Scientist: The target is a sigma-70 family RNA polymerase sigma factor from Xanthocytophaga: MSNVENETIIWSQLRKADPEAFQILYDKYWTPLFLYAYRILNNKQEAQDILQLFFSDLWEKSATLPFVTDIRPYLFRGLKNRILNSIRDKQIEEKQIAAFYEVLDETDTIPDDLMHDITFKDKIIPLLEILPPRMQEVLQMHYLHGISVTDIADELGSAPQTIRNQLNIALKRLREKLVVR

The starting minibinder is: MSDFDEFLDILYEYADTPEINFLVDQLDEIEDRNPDFDFSEEDQEEANEAYDRLFDLYQEAKDAAKEEFRRSRQ

Here is the predicted structure of the unmutated complex.
Amino acid sequence: MSNVENETIIWSQLRKADPEAFQILYDKYWTPLFLYAYRILNNKQEAQDILQLFFSDLWEKSATLPFVTDIRPYLFRGLKNRILNSIRDKQIEEKQIAAFYEVLDETDTIPDDLMHDITFKDKIIPLLEILPPRMQEVLQMHYLHGISVTDIADELGSAPQTIRNQLNIALKRLREKLVVR
Amino acid sequence: MSDFDEFLDILYEYADTPEINFLVDQLDEIEDRNPDFDFSEEDQEEANEAYDRLFDLYQEAKDAAKEEFRRSRQ
């Protein structure tokens, strides 16, 4: 029985959610797929993380996998697609962080469409949580909700210059955190 | 450095060859002209041969790295 015929049988068993078939494919393909991912990513940890997600997804979706005659090309193409999507998603995140940084440098207000983006909220809002509570509150009131410095000062019982100073300190700390990363 | 990290260093050297580089470049070119992965019959045959050869070369790199790693531990 040829290697292609043996792999076709194993693939059919995987599509029936057979864990032994999954383990055979995992053991056979892990190293070749890792080397391919590493070549593209040039980063050991990223390649390992991508492989873990690739195989986890393959197992989770095993019952819905298509029939294929050429399993090796299917796995290599599927892995490359996942890698390219990961690279694209990282570029989108980097653009969103850079746009946020430019807003902090150039304007007093973060655009609403940037703050409503789910990816931005997941990546930027947690960084705001490292600020002291008062600075976090002032920054959110001014930049996220568009409340003027004068109105913030009235609401919090502070002088307007105090609010401006707190905003400047908060922006400085955020820029320092982003650069360190 | 862990034993696994040392093995990977050896493995990377065996997996960086002119033939592997050519196959990867060939596959990148095929995929660039078929961005939806709906390959023509000719492109599908070429890609399948390249993926099969690439798999074999990576398995050979793994076997060679395992042998070199075992010797380094004696």

Colleague: All the structures and outcomes here are computed predictions, not measurements.

Scientist: Is the binder's Asp52→Tyr/Tyr58→Trp variant predicted to bind the target worse?

Colleague: No, about equally, so the start remains the running best. On helix 3, Tyr52 gains a hydrogen bond to the target's Asp70. Trp58 keeps tyrosine's contacts with target Pro32, Leu35 and Tyr36, adding Arg39 and Phe76, but binder Leu54 loses Tyr36. Gains and losses may cancel.

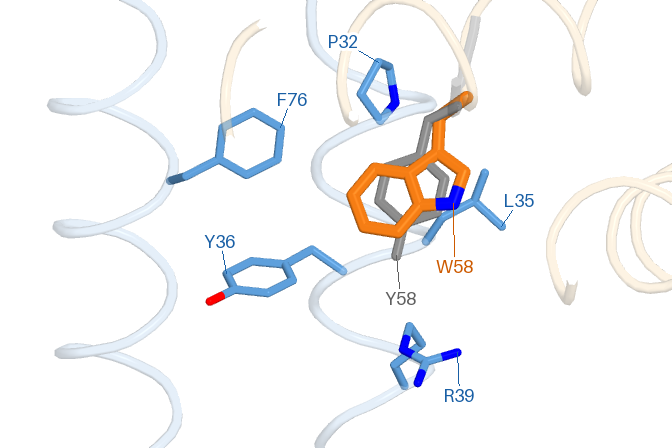
Tyr58→Trp near target Pro32, Leu35 and Tyr36, with the old side chain gray, the new one orange and target residues blue. Dashes in these pictures mark polar contacts in a single prediction; only those that persist from model to model count as bonds in the text.

Scientist: True or false: Asp52→Asn would favor binding in the model.

Colleague: True, and it becomes the running best. Asp52 only grazes the target's Arg72 and Pro73, whereas Asn52 hydrogen-bonds to Asp70. A neutral amide that can donate a hydrogen bond probably suits that carboxylate better than another negative charge.

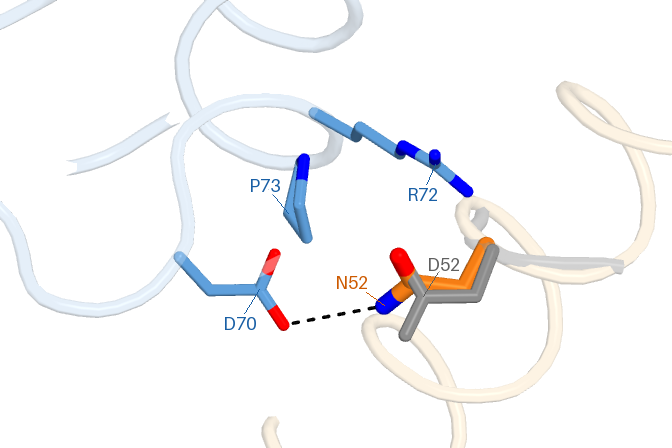
Asp52→Asn beside target Asp70, Arg72 and Pro73.

Scientist: How's predicted binding affected by Tyr51→Asp/Tyr58→Phe?

Colleague: Negatively. On helix 3, Tyr51 lies against the target's Pro73, Phe76 and Arg77. Asp51 still touches the first two and forms a salt bridge with Arg77, while Phe58 keeps tyrosine's contacts and adds Arg39. Replacing a ring with a charge beside nonpolar residues may be the cost, though neither substitution is isolated.

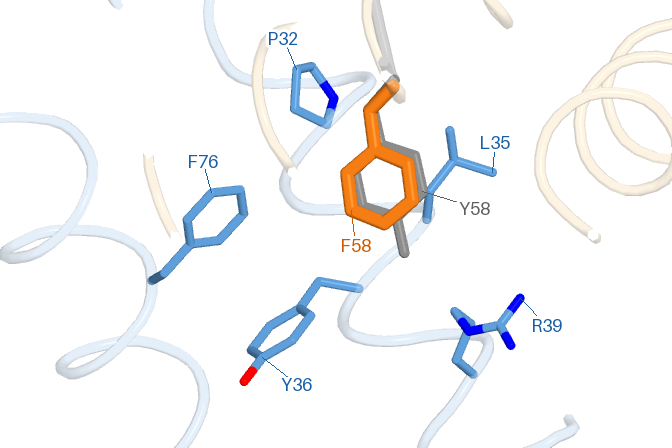
Tyr58→Phe among target Pro32, Leu35, Tyr36, Arg39 and Phe76.

Scientist: Does Phe55→Ser represent an expected improvement in binding?

Colleague: No, a large regression. The binder's Phe55, on helix 3, nestles among target Lys28, Tyr29, Pro32, Arg72 and Phe76. With serine, no reliable complex is predicted. A small polar side chain presumably leaves that pocket unfilled.

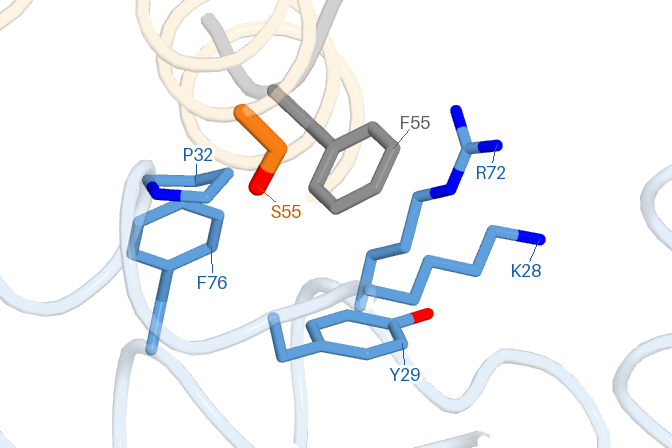
Phe55→Ser overlaid on the earlier pose, near target Tyr29, Pro32 and Phe76.

Scientist: Is Tyr51→Phe/Phe55→Tyr going to weaken predicted binding?

Colleague: Yes, greatly. Both rings survive, with a hydroxyl removed at 51 and added at 55, yet the binder's placement becomes uncertain. The pocket around 55 may reject a polar tip, or 51 may need its own.

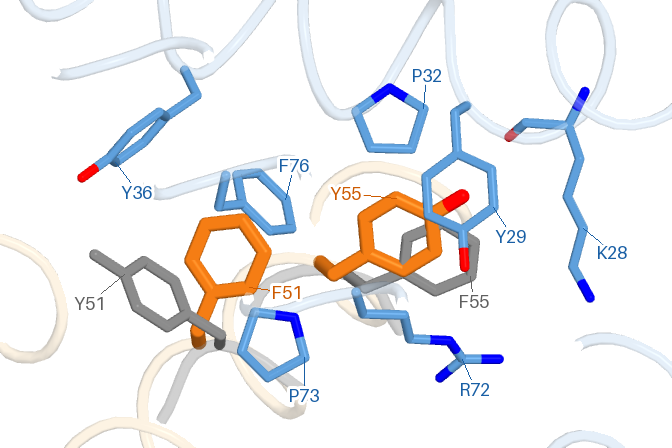
Tyr51→Phe/Phe55→Tyr overlaid on the earlier pose, near target Pro32, Tyr36, Pro73 and Phe76.

Scientist: True or false: relative to the running best, Glu31→Leu/Tyr58→Ile is predicted to favor binding.

Colleague: False; it strongly disfavors modelled binding, leaving no dependable pose. Leucine cannot make the salt bridge from Glu31, on helix 2, to the target's Lys80. Isoleucine may also cover target Pro32, Leu35, Tyr36 and Phe76 less well than a broad ring. Either could matter.

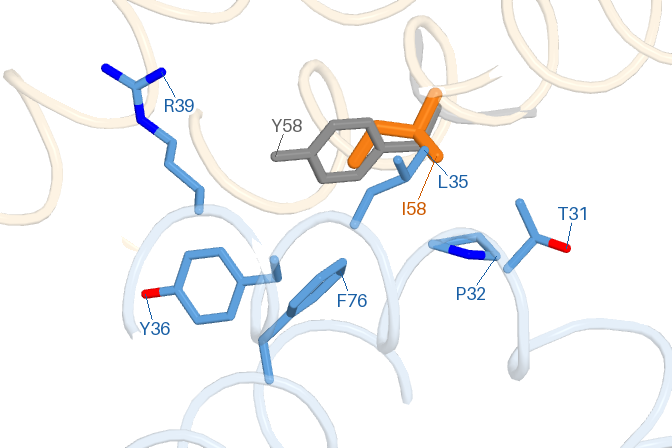
Tyr58→Ile overlaid on the earlier pose, near target Pro32, Leu35, Tyr36 and Phe76.

Scientist: How does computed binding respond to Ala15→Met/Gln59→Val?

Colleague: Very negatively, with no convincing docking. Ala15 on helix 1 touches the target's Leu35, and Gln59 on helix 3 touches Pro32. Methionine might crowd a close fit, while beta-branched valine is less comfortable in a helix.

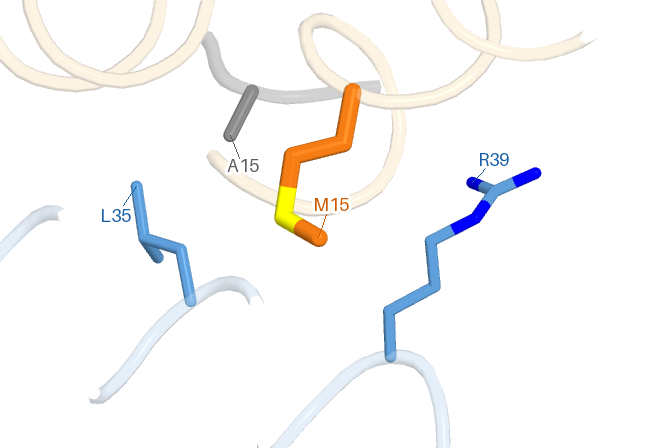
Ala15→Met beside target Leu35 and Arg39.

Scientist: Does the Leu11→Phe/Asp25→Ser variant improve predicted binding?

Colleague: No, it's a steep regression, and the model cannot settle on an arrangement. Leu11 on helix 1 rests on target Thr31 and Leu35, while Asp25 on helix 2 only brushes Arg39. The ring may be too bulky, but losing a negative charge near arginine could also hurt.

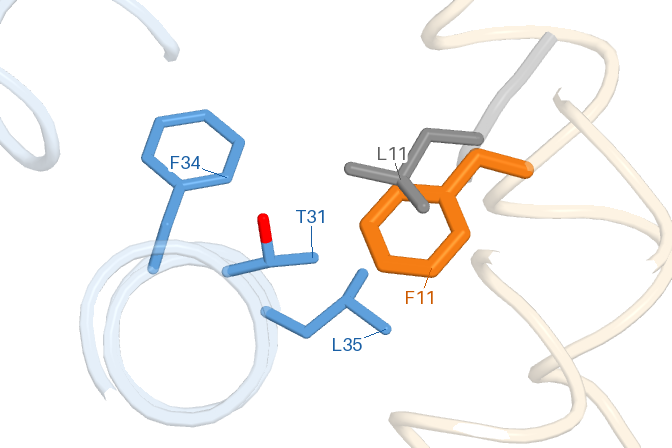
Leu11→Phe beside target Thr31, Phe34 and Leu35.

Scientist: Is Glu31→Ala/Gln59→Pro expected to bind worse?

Colleague: Yes, far worse, without a trustworthy pose. Alanine cannot pair with the target's Lys80. Proline, replacing the glutamine against target Pro32, lacks a backbone amide hydrogen and could distort helix 3.

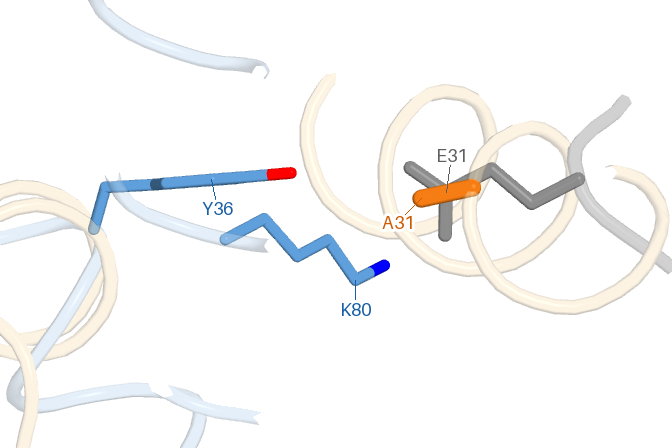
Glu31→Ala overlaid on the earlier pose, near target Tyr36 and Lys80.

Scientist: True or false: Glu31→Ala/Phe55→Tyr would favor modelled binding.

Colleague: False; it heavily disfavors it, and the complex is again unresolved. This removes the acid facing the target's Lys80 and adds a hydroxyl at the pocket by Tyr29 and Phe76. Both substitutions have appeared in other poorly rated pairs, so the blame can't be divided.

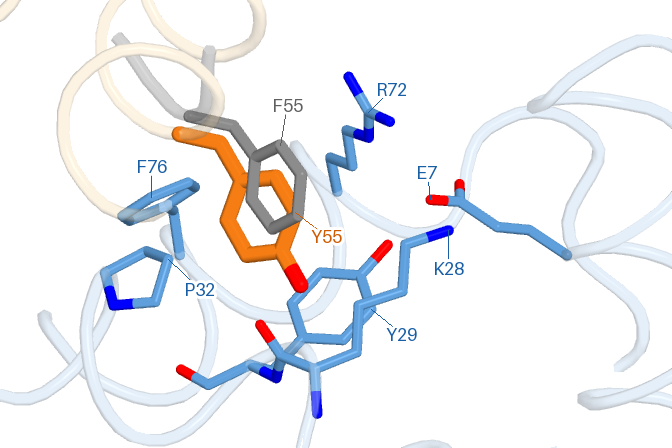
Phe55→Tyr overlaid on the earlier pose, near target Tyr29, Pro32, Arg72 and Phe76.

Scientist: How's predicted binding affected by Tyr51→Phe/Lys62→Arg?

Colleague: Negatively, by a wide margin, and no clear pose emerges. Phenylalanine keeps the ring that meets target Pro73, Phe76 and Arg77, and arginine keeps the charge of Lys62, which touches Thr31 from helix 3. The old contacts don't explain so large a drop, though another loss with Phe51 suggests the hydroxyl matters.

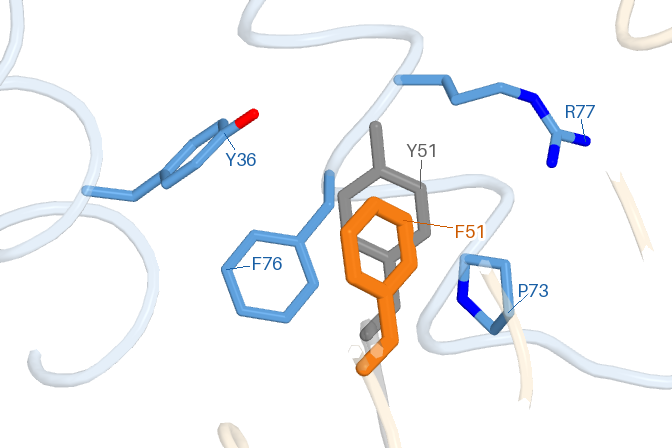
Tyr51→Phe overlaid on the earlier pose, near target Tyr36, Pro73, Phe76 and Arg77.

Scientist: Does Glu31→Asp/Phe39→Tyr represent a predicted improvement?

Colleague: Yes, an improvement, and both substitutions join Asn52 in the running best. The shorter Asp31 keeps the salt bridge to the target's Lys80 but gives up the packing against it. In the binder's loop, Tyr39 leans on target Arg77 as phenylalanine does. These similar contacts don't explain the gain.

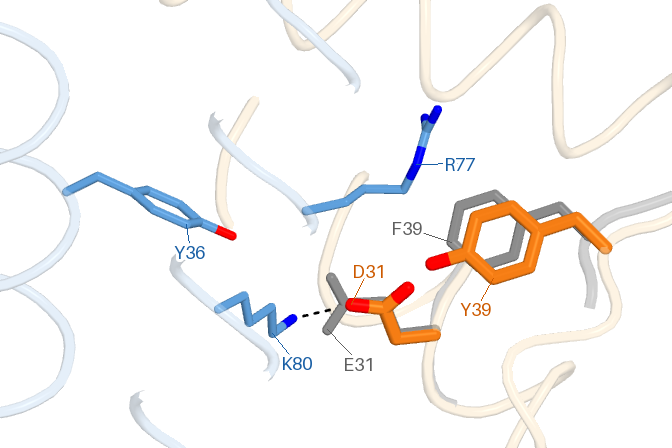
Glu31→Asp/Phe39→Tyr beside target Tyr36, Arg77 and Lys80.

Scientist: Is the Asn52→Lys/Phe55→Lys variant going to bind worse in the model?

Colleague: Yes, much worse, with no credible placement. In the running best, Asn52 only skims target Asp70, Arg72 and Pro73, while Phe55 fills its pocket. Lys55 would put a charge among nonpolar groups, and both lysines could repel Arg72. The serine result makes me suspect position 55.

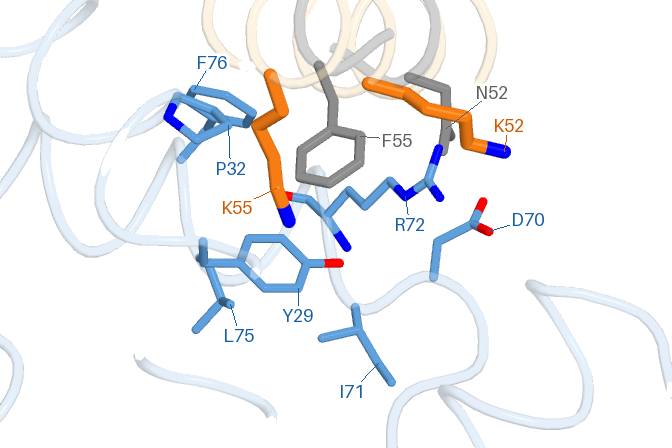
Asn52→Lys/Phe55→Lys overlaid on the earlier pose, near target Tyr29, Asp70, Arg72 and Phe76.

Scientist: True or false: Tyr51→Trp/Leu54→Ile is expected to favor binding.

Colleague: False; it sharply disfavors predicted binding. Trp51 still meets target Pro73, Phe76 and Arg77, but loses the hydrogen bond Tyr51 now makes to Tyr36. Ile54, on helix 3, keeps Tyr36 and adds Phe76. The binder shifts, and its Phe4 leaves target Trp30, so the new shapes may disturb the wider fit.

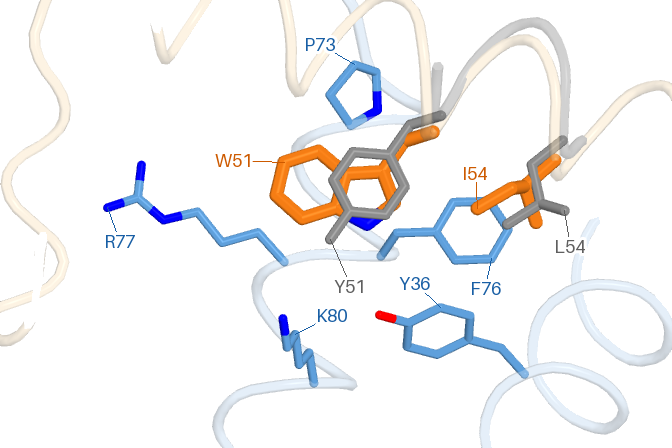
Tyr51→Trp/Leu54→Ile near target Tyr36, Pro73, Phe76 and Arg77.

Scientist: How's computed binding affected by Val24→Phe/Lys62→Glu?

Colleague: Positively, and both enter the running best. On helix 2, Val24 touches the target's Arg39, while Phe24 also reaches Tyr36. Glu62 stays against target Thr31 and adds a hydrogen bond to it, and binder Leu54 gains Phe76. Together these apparently outweigh losing the salt bridge from binder Asp28 to Lys80, and the contacts of binder Tyr39 with Arg77 and Gln59 with Pro32.

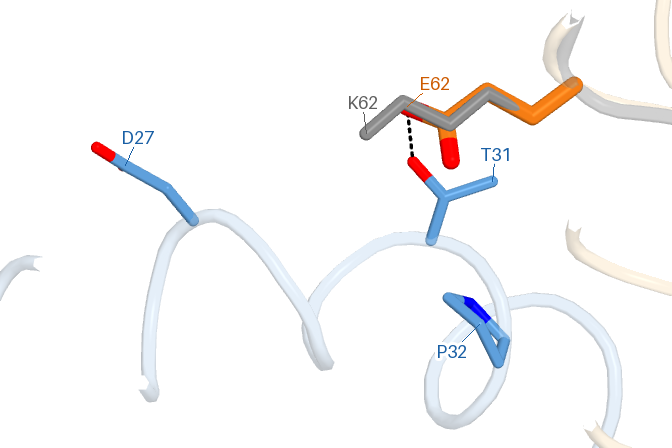
Lys62→Glu beside target Asp27, Thr31 and Pro32.

Scientist: Does Phe24→Gln/Asn48→Leu represent an improvement in predicted binding?

Colleague: No, a major regression. Gln24 keeps the target's Arg39 but loses Tyr36. On helix 3, Leu48 keeps Pro73 but gives up asparagine's hydrogen bond to Arg77 and presses against charged Asp70. Binder Leu8 and Asp9 gain contacts, while Tyr12 and Tyr51 lose some. Each substitution plausibly puts the wrong polarity at its site.

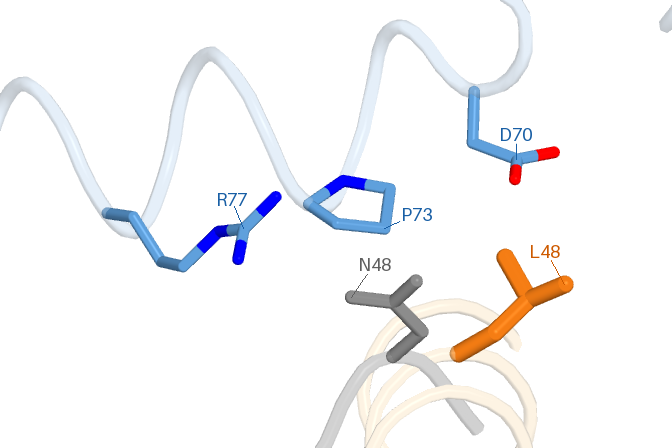
Asn48→Leu beside target Asp70, Pro73 and Arg77.

Scientist: Which design is best overall?

Colleague: The round 15 design, carrying Val24→Phe/Glu31→Asp/Phe39→Tyr/Asp52→Asn/Lys62→Glu. It has a confident modelled interface and is predicted to bind far better than the start: MSDFDEFLDILYEYADTPEINFLFDQLDEIDDRNPDFDYSEEDQEEANEAYNRLFDLYQEAEDAAKEEFRRSRQ

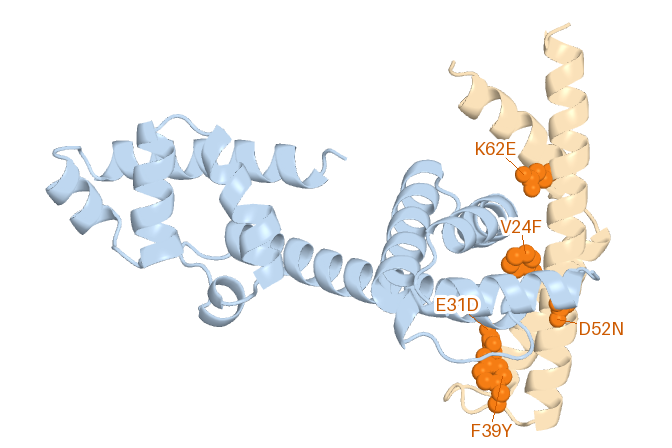
The final complex, with the target pale blue, the binder pale orange and side chains that differ from the start as orange spheres.

Scientist: What does this target want from a binder?

Colleague: The predictions favor an aromatic core on helix 3: Phe55 in the pocket around target Tyr29, Pro32 and Phe76, Tyr51 against Tyr36, Pro73 and Arg77, and a ring at 58 over Pro32 and Leu35. The binder's Leu54 and Phe24 add cover on Tyr36. From helix 1, Phe4, Leu8, Leu11, Tyr12 and Ala15 cover the target's surface from Trp30 to Tyr38.

Around that core, they favor matched polar partners: binder Asn52 for target Asp70, Asn48 for Arg77, Asn21 for Arg39 and Glu62 for Thr31. Binder acids at 5, 31 and 56 pair with Lys44, Lys80 and Arg72, and Tyr39 also hydrogen-bonds to Lys80.

They argue against replacing Phe55 or Tyr51, even with similar rings, and against removing the acid at 31, enlarging 11 or 15, or putting valine or proline at 59. Only Phe55→Ser and Asp52→Asn are assessed alone, so the other preferences are less certain.